Q: The target is a DUF1398 domain-containing protein from Streptomyces, possibly just one domain of it: MRQAGVTRCRMAVPANAFLYLTEHGDVVVQGEPLVTGFALAPQFDEAALIAALRADQAGETTFPEFVRGCWDAGIVWYDVDTAARTCTYYGAGGDSYTENYPTVTLP

The starting binder is this antibody Fv: VH: EVQLVQSGAEVKKPGESLKISCKGSGYTFTYFRIGWVRQMPGKGLEWMGIIILEYDIIRYSPSFQGQVTISADKSITTAYLQWSSLKASDTAMYYCARESPPHSEVPSLLWGQGTLVTVSS VL: DIVMTQTPLSSPVTLGQPASISCRSSQSLLNYLGLILLSWLQQRPGQPPRLLIYEVSNRASGVPDRFSGSGAGTDFTLKISRVEAEDVGVYYCMQSTKGSHTFGGGTKVEIK

A model of the two together, with the target as the first chain:
């Protein structure tokens, strides 16, 4: 993925779908949807989102558990920017949270 | 140079305790994770657990929960694997492995040389 | 735990011929960054393992281009386009999507 010229992907949380922007065109990878049909996103809850992120980064959750945690925190989609090394998480009402992660250079 | 250097081979009897070490050097110790892997004679690799130094979290594989203790001393950049009471079935090669975190620009997995532990009466 | 099923158990190969190793995961290996955390390791006789391939298809530093990885869904493949004598050893797939990693059972590649 990162070597195929992917600079950004979007994760649609309720659909459990990644959209990858690649040099060869856009690609969709979808797992089992969290929501089929109609659902309203919960209230955006930044603290709950951060807790879900830290748990997943520490290996405490599976990806499906993380996706559920994001939805329960009110996240509708998030964007991964591989060039900028940022993730931005969006709620339905225009709220967002951006996380920058440090460059890890092999010594 | 980046290195993981493990403590030397051990010959033990059942019921004895043991603590083996994995010293990391040439890099910032707390930016990486240290996993432990068992390989019984003639068998495949088994993940035992990992210490996630950036968050001070230790995760064990279910098969090893309660069987071993994983720890580290950040002041001497050393991770440890420890048994309170060895069994003959603990006879194996034990590797430490340095794992980059998932957001790493270039992922890596570096292995120590292994520590042979022999447990026999 | 995520079960990694690896086939074949043994792959005797004529020198210079291709080898293909399969690995199947019991569930998705995607992480939150959209990365598929499937790796391939090589363990030569008497040596520690080394990383060959990370994130399905990326060669680690110093790994020859005769090694390639691919995958779709939960099915993954390591290929060696032309097996050389130095390629003898055991190959493992590994998932690292959570703190408790798991390995495939291994595939022994040997010259026949």

Where do they meet?

A: Binding effects and structures here are computed predictions, with no experimental measurements behind them. Numbering runs sequentially along each chain. The light-chain loop CDR-L1 lies against a hydrophobic target patch including Phe18, Phe63, Phe66 and Val80. Heavy-chain CDR-H2 meets the target helix bearing Gln57 and Ala58, while CDR-H3 and light-chain CDR-L2 converge on target Arg2.

Q: Light-chain Leu30 rests against target Phe18. What does alanine in its place do?

A: The mutation is predicted to be damaging. No reliable bound arrangement emerges, but alanine is probably too short to cover the aromatic ring.

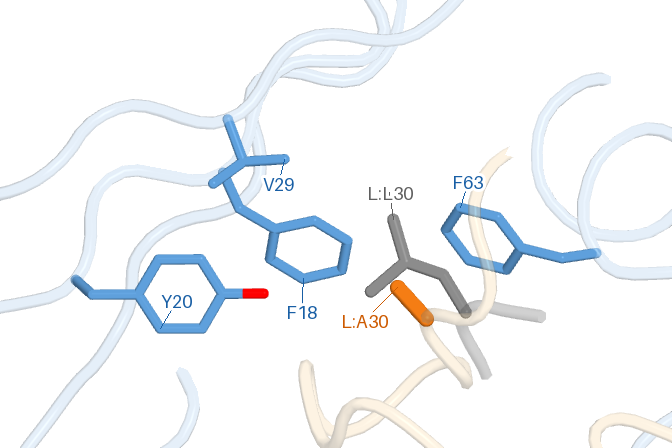
Alanine (orange) in place of light-chain Leu30 (gray), with target Phe18, Tyr20, Val29 and Phe63 in blue. Here and below, any dashes link polar atoms that lie close in one sampled model; only those that persist from model to model count as bonds in the text.

Q: What about histidine in place of light-chain Tyr54, a framework residue without consistent target contact?

A: That is predicted to be tolerated, with no gain. Histidine finds no lasting partner either. Elsewhere, heavy-chain Val2 leaves target Pro107, and heavy-chain Tyr55 loses its contact with target Arg54 and hydrogen bond to Gln57, apparently at little cost.

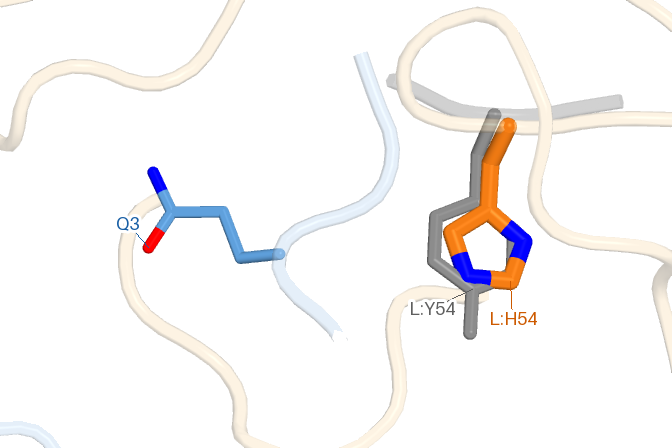
Histidine in place of light-chain Tyr54, with target Gln3.

Q: The backbone of light-chain Gly34 hydrogen-bonds to target Tyr20. How does proline fare there?

A: This design is expected to be a much weaker binder, and its placement on the target is uncertain. Proline lacks an amide hydrogen and restricts the backbone, so it may disrupt that bond or the loop's shape.

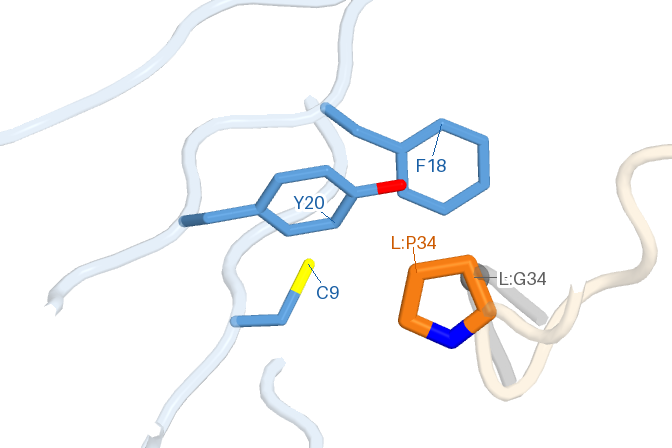
Proline in place of light-chain Gly34, with target Cys9, Phe18 and Tyr20.

Q: And tyrosine in place of light-chain Ile36, which grazes target Met1?

A: Predicted binding is about the same. Tyrosine only brushes target Val29, suggesting a peripheral position. Heavy-chain Arg59 gains a salt bridge to target Glu60, while some heavy-chain packing is lost.

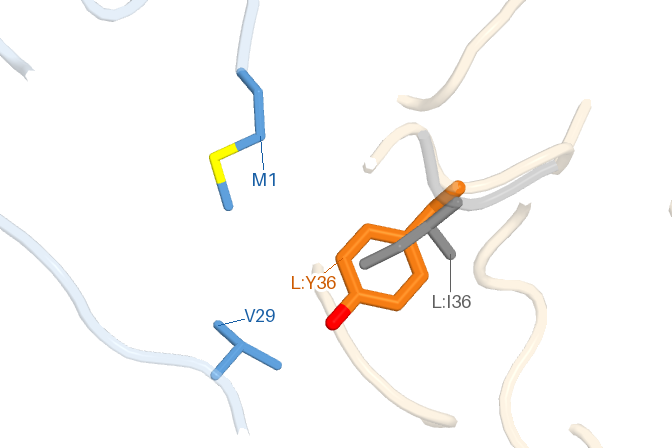
Tyrosine in place of light-chain Ile36, with target Met1 and Val29.

Q: Heavy-chain Ile57 just reaches target Ala58 and Glu60. What if glycine takes its place?

A: Removing the side chain is predicted to be tolerated, without benefit. Glycine makes no persistent contact, so isoleucine's light touch probably contributes little.

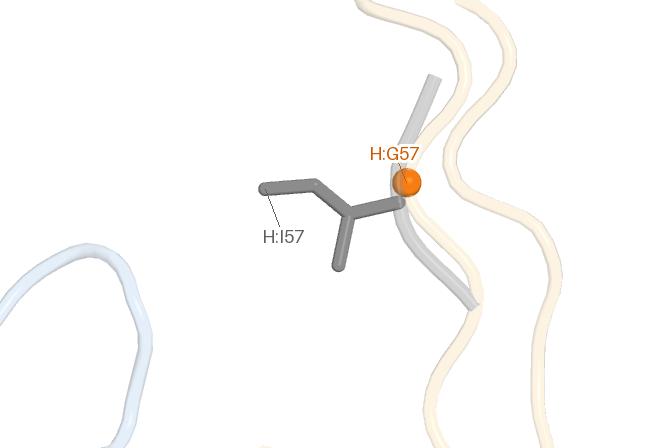
Glycine in place of heavy-chain Ile57, with the previous binder overlaid on the new pose.

Q: What happens with tyrosine in place of light-chain Leu33, which sits against target Val80?

A: It is predicted to be severely damaging. There is no dependable structure to inspect, but a space that suits leucine may not accept a larger, rigid ring with a polar tip.

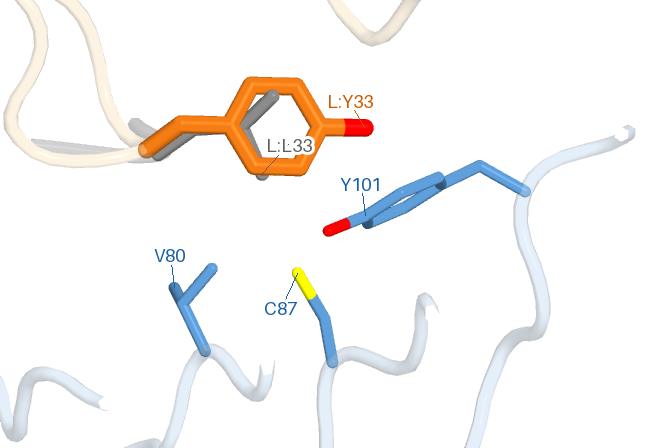
Tyrosine in place of light-chain Leu33, with target Val80, Cys87 and Tyr101.

Q: Light-chain Asn58 touches and hydrogen-bonds to target Gln3. What does leucine do in its place?

A: The design is expected to be neither a stronger nor a weaker binder, so the starting sequence remains the working design. Leucine lies along target Arg2 and Gln3, and that packing may offset the lost hydrogen bond.

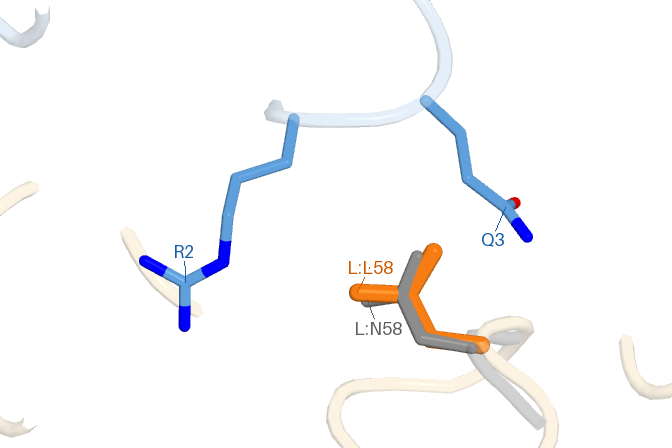
Leucine in place of light-chain Asn58, with target Arg2 and Gln3.

Q: How about asparagine in place of light-chain Lys98, which leans on target Thr62?

A: This mutation is predicted to be advantageous and enters the working design. Asparagine contacts target Gly59 and Thr61 and hydrogen-bonds to the Thr61 backbone. A short amide seems to match this loop's exposed backbone better than a long, charged lysine, even though some heavy-chain packing slips away.

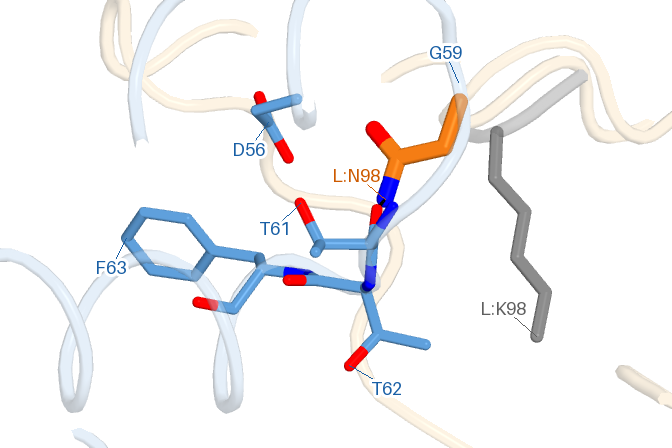
Asparagine in place of light-chain Lys98, with target Asp56, Gly59, Thr61, Thr62 and Phe63.

Q: Heavy-chain Tyr31 skims target Val104. What comes of tryptophan there?

A: Expected binding stays level with the working design. The larger ring settles on no target residue, which may be why its extra surface adds nothing.

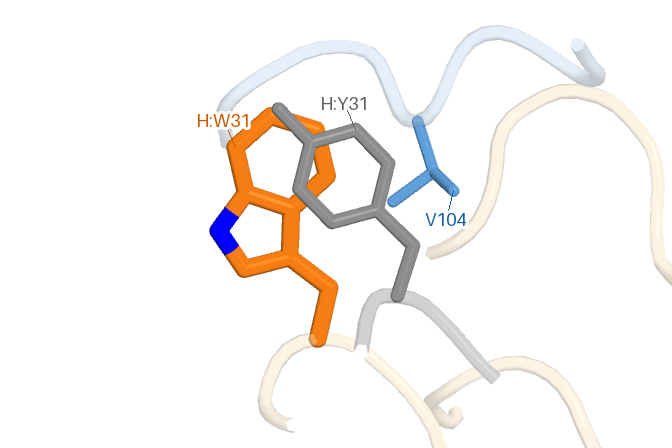
Tryptophan in place of heavy-chain Tyr31, with target Val104.

Q: And tryptophan in place of light-chain Leu30, now touching target Phe18 and Phe63?

A: A weaker binder is expected. Tryptophan keeps both partners and also reaches target Val29, Gln30 and Gly31, so lost contacts do not explain it. Its bulk may strain the fit of the loop.

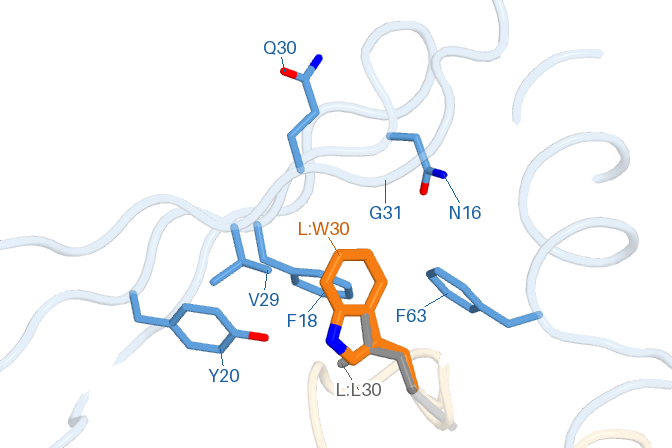
Tryptophan in place of light-chain Leu30, with target residues including Phe18, Val29, Gln30, Gly31 and Phe63.

Q: Light-chain Tyr32 nestles against target Gln57, Phe63 and Phe66, hydrogen-bonding to Gln57 and, through its backbone, to Tyr78. What about aspartate in its place?

A: The swap is predicted to be tolerated, though no improvement. Aspartate keeps the backbone bond and touches target Phe66 and Asp56, bringing like charges close. Heavy-chain Val2 and Pro102 pick up target Pro107 and Gln57, respectively. That might compensate, but the contacts do not fully explain the result.

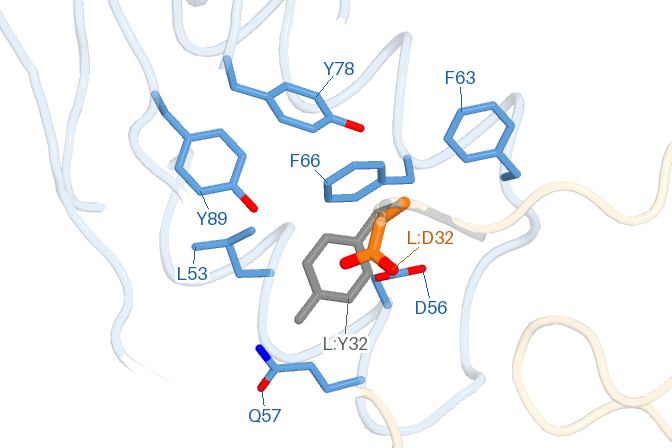
Aspartate in place of light-chain Tyr32, with target residues including Asp56, Gln57, Phe63, Phe66 and Tyr78.

Q: What follows from leucine in place of heavy-chain Tyr27, which lies against target Pro107?

A: Predicted binding hardly moves. Leucine has no regular contact with the target, suggesting that this touch at the target's C-terminus is dispensable.

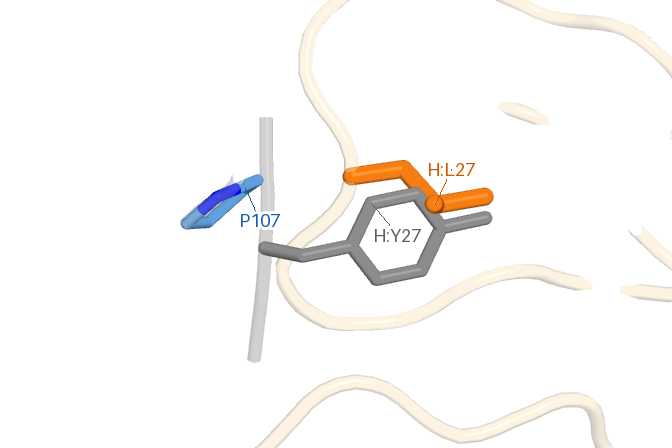
Leucine in place of heavy-chain Tyr27, with target Pro107.

Q: What of methionine in place of light-chain Leu30, against target Phe18 and Phe63?

A: Methionine is predicted to be tolerated, and the working design keeps leucine. Both contacts survive. Taken with alanine and tryptophan, this suggests the position needs a medium-sized hydrophobic side chain.

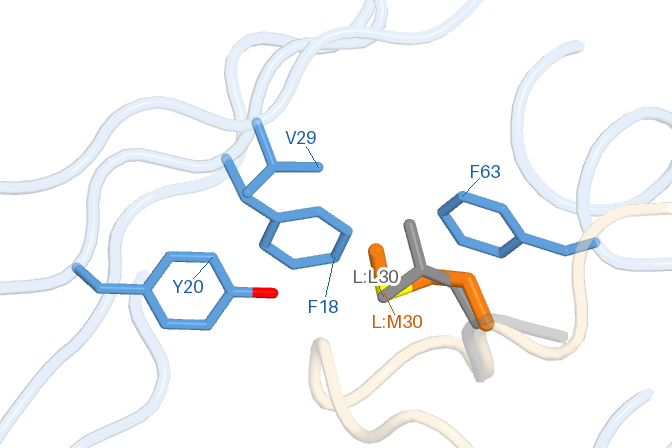
Methionine in place of light-chain Leu30, with target Phe18, Tyr20, Val29 and Phe63.

Q: Heavy-chain His103 hydrogen-bonds through its backbone to target Arg85. How does glycine do in its place?

A: This design is expected to be a much stronger binder and becomes the working design. The backbone bond persists, heavy-chain Glu54 gains contact with target Val104, and heavy-chain Tyr55 meets target Arg54 and hydrogen-bonds to Gln57. Less bulk or a freer backbone in CDR-H3 may let CDR-H2 seat more closely.

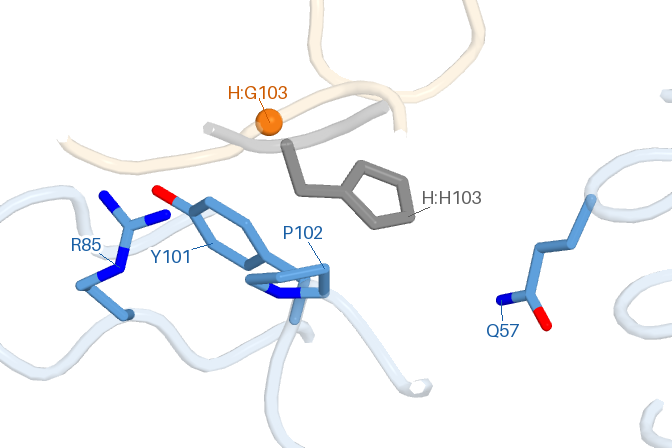
Glycine in place of heavy-chain His103, with target Gln57, Arg85, Tyr101 and Pro102.

Q: Light-chain Tyr32 now contacts target Leu53, Gln57, Phe63 and Phe66, still bonding to Gln57 and Tyr78. What does leucine in its place do?

A: It is predicted to be damaging. Leucine retains the backbone bond and touches target Asp56, Phe63 and Phe66, but loses Leu53 and Gln57. Aspartate also lacks those contacts and is tolerated, albeit in an earlier working design, so their loss alone is not a sufficient explanation.

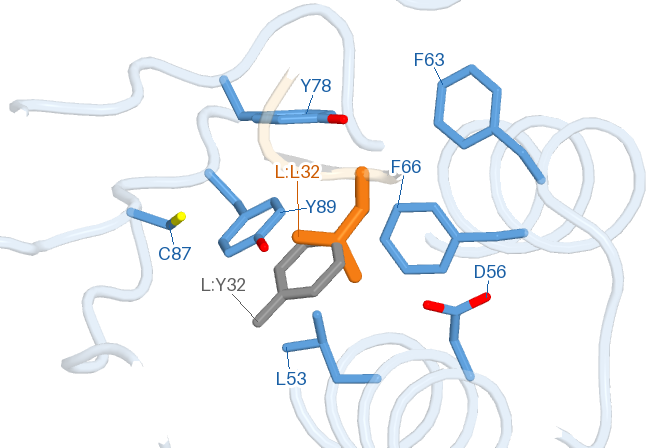
Leucine in place of light-chain Tyr32, with target residues including Leu53, Asp56, Phe63, Phe66 and Tyr78.

Q: And alanine in place of heavy-chain Ile57, which currently rests on target Glu60?

A: Alanine is predicted to be advantageous and is carried forward. It only grazes target Ala58, so direct contacts do not account for the gain. It may shed bulk while restraining the backbone more than glycine does, though glycine's neutral result comes from a different working design.

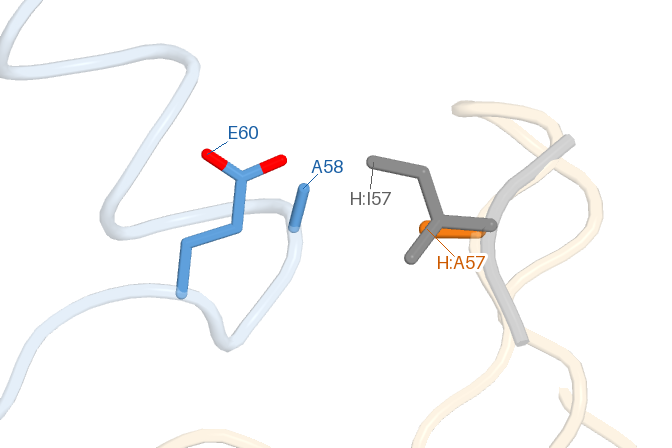
Alanine in place of heavy-chain Ile57, with target Ala58 and Glu60.

Q: Which design ranks highest overall?

A: The one with asparagine in place of light-chain Lys98, glycine in place of heavy-chain His103 and alanine in place of heavy-chain Ile57. Its interface is modelled with confidence, and it is expected to be a much stronger binder than the start.

Its sequence is: VH: EVQLVQSGAEVKKPGESLKISCKGSGYTFTYFRIGWVRQMPGKGLEWMGIIILEYDAIRYSPSFQGQVTISADKSITTAYLQWSSLKASDTAMYYCARESPPGSEVPSLLWGQGTLVTVSS VL: DIVMTQTPLSSPVTLGQPASISCRSSQSLLNYLGLILLSWLQQRPGQPPRLLIYEVSNRASGVPDRFSGSGAGTDFTLKISRVEAEDVGVYYCMQSTNGSHTFGGGTKVEIK

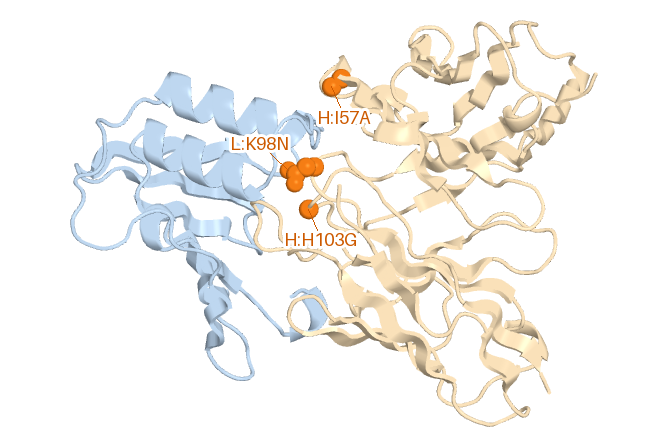
The final complex, with the target pale blue, the binder pale orange and side chains differing from the start as orange spheres.

Q: What does this target want from a binder?

A: The predictions favor a closely fitted CDR-L1 on the hydrophobic patch. On the light chain, that means leucine or methionine at position 30 against target Phe18, Leu33 against target Val80, and Gly34 bonding to target Tyr20. Light-chain Tyr32 spans the target's Gln57, Phe63 and Phe66, although aspartate can stand in. A short amide at light-chain position 98 suits target Asp56 and the Thr61 backbone.

On the heavy chain, they favor small residues at two positions: glycine at 103 and alanine at 57. The modelled interface also has heavy-chain Arg33 and Tyr55 hydrogen-bonding to target Gln57, while target Arg2 is held by the backbone of heavy-chain Ser104 and Glu105 and a salt bridge from light-chain Glu55. No mutation tests those residues directly.

The choices to avoid, by these predictions, all lie in light-chain CDR-L1: alanine or tryptophan at 30, leucine at 32, and especially tyrosine at 33 or proline at 34.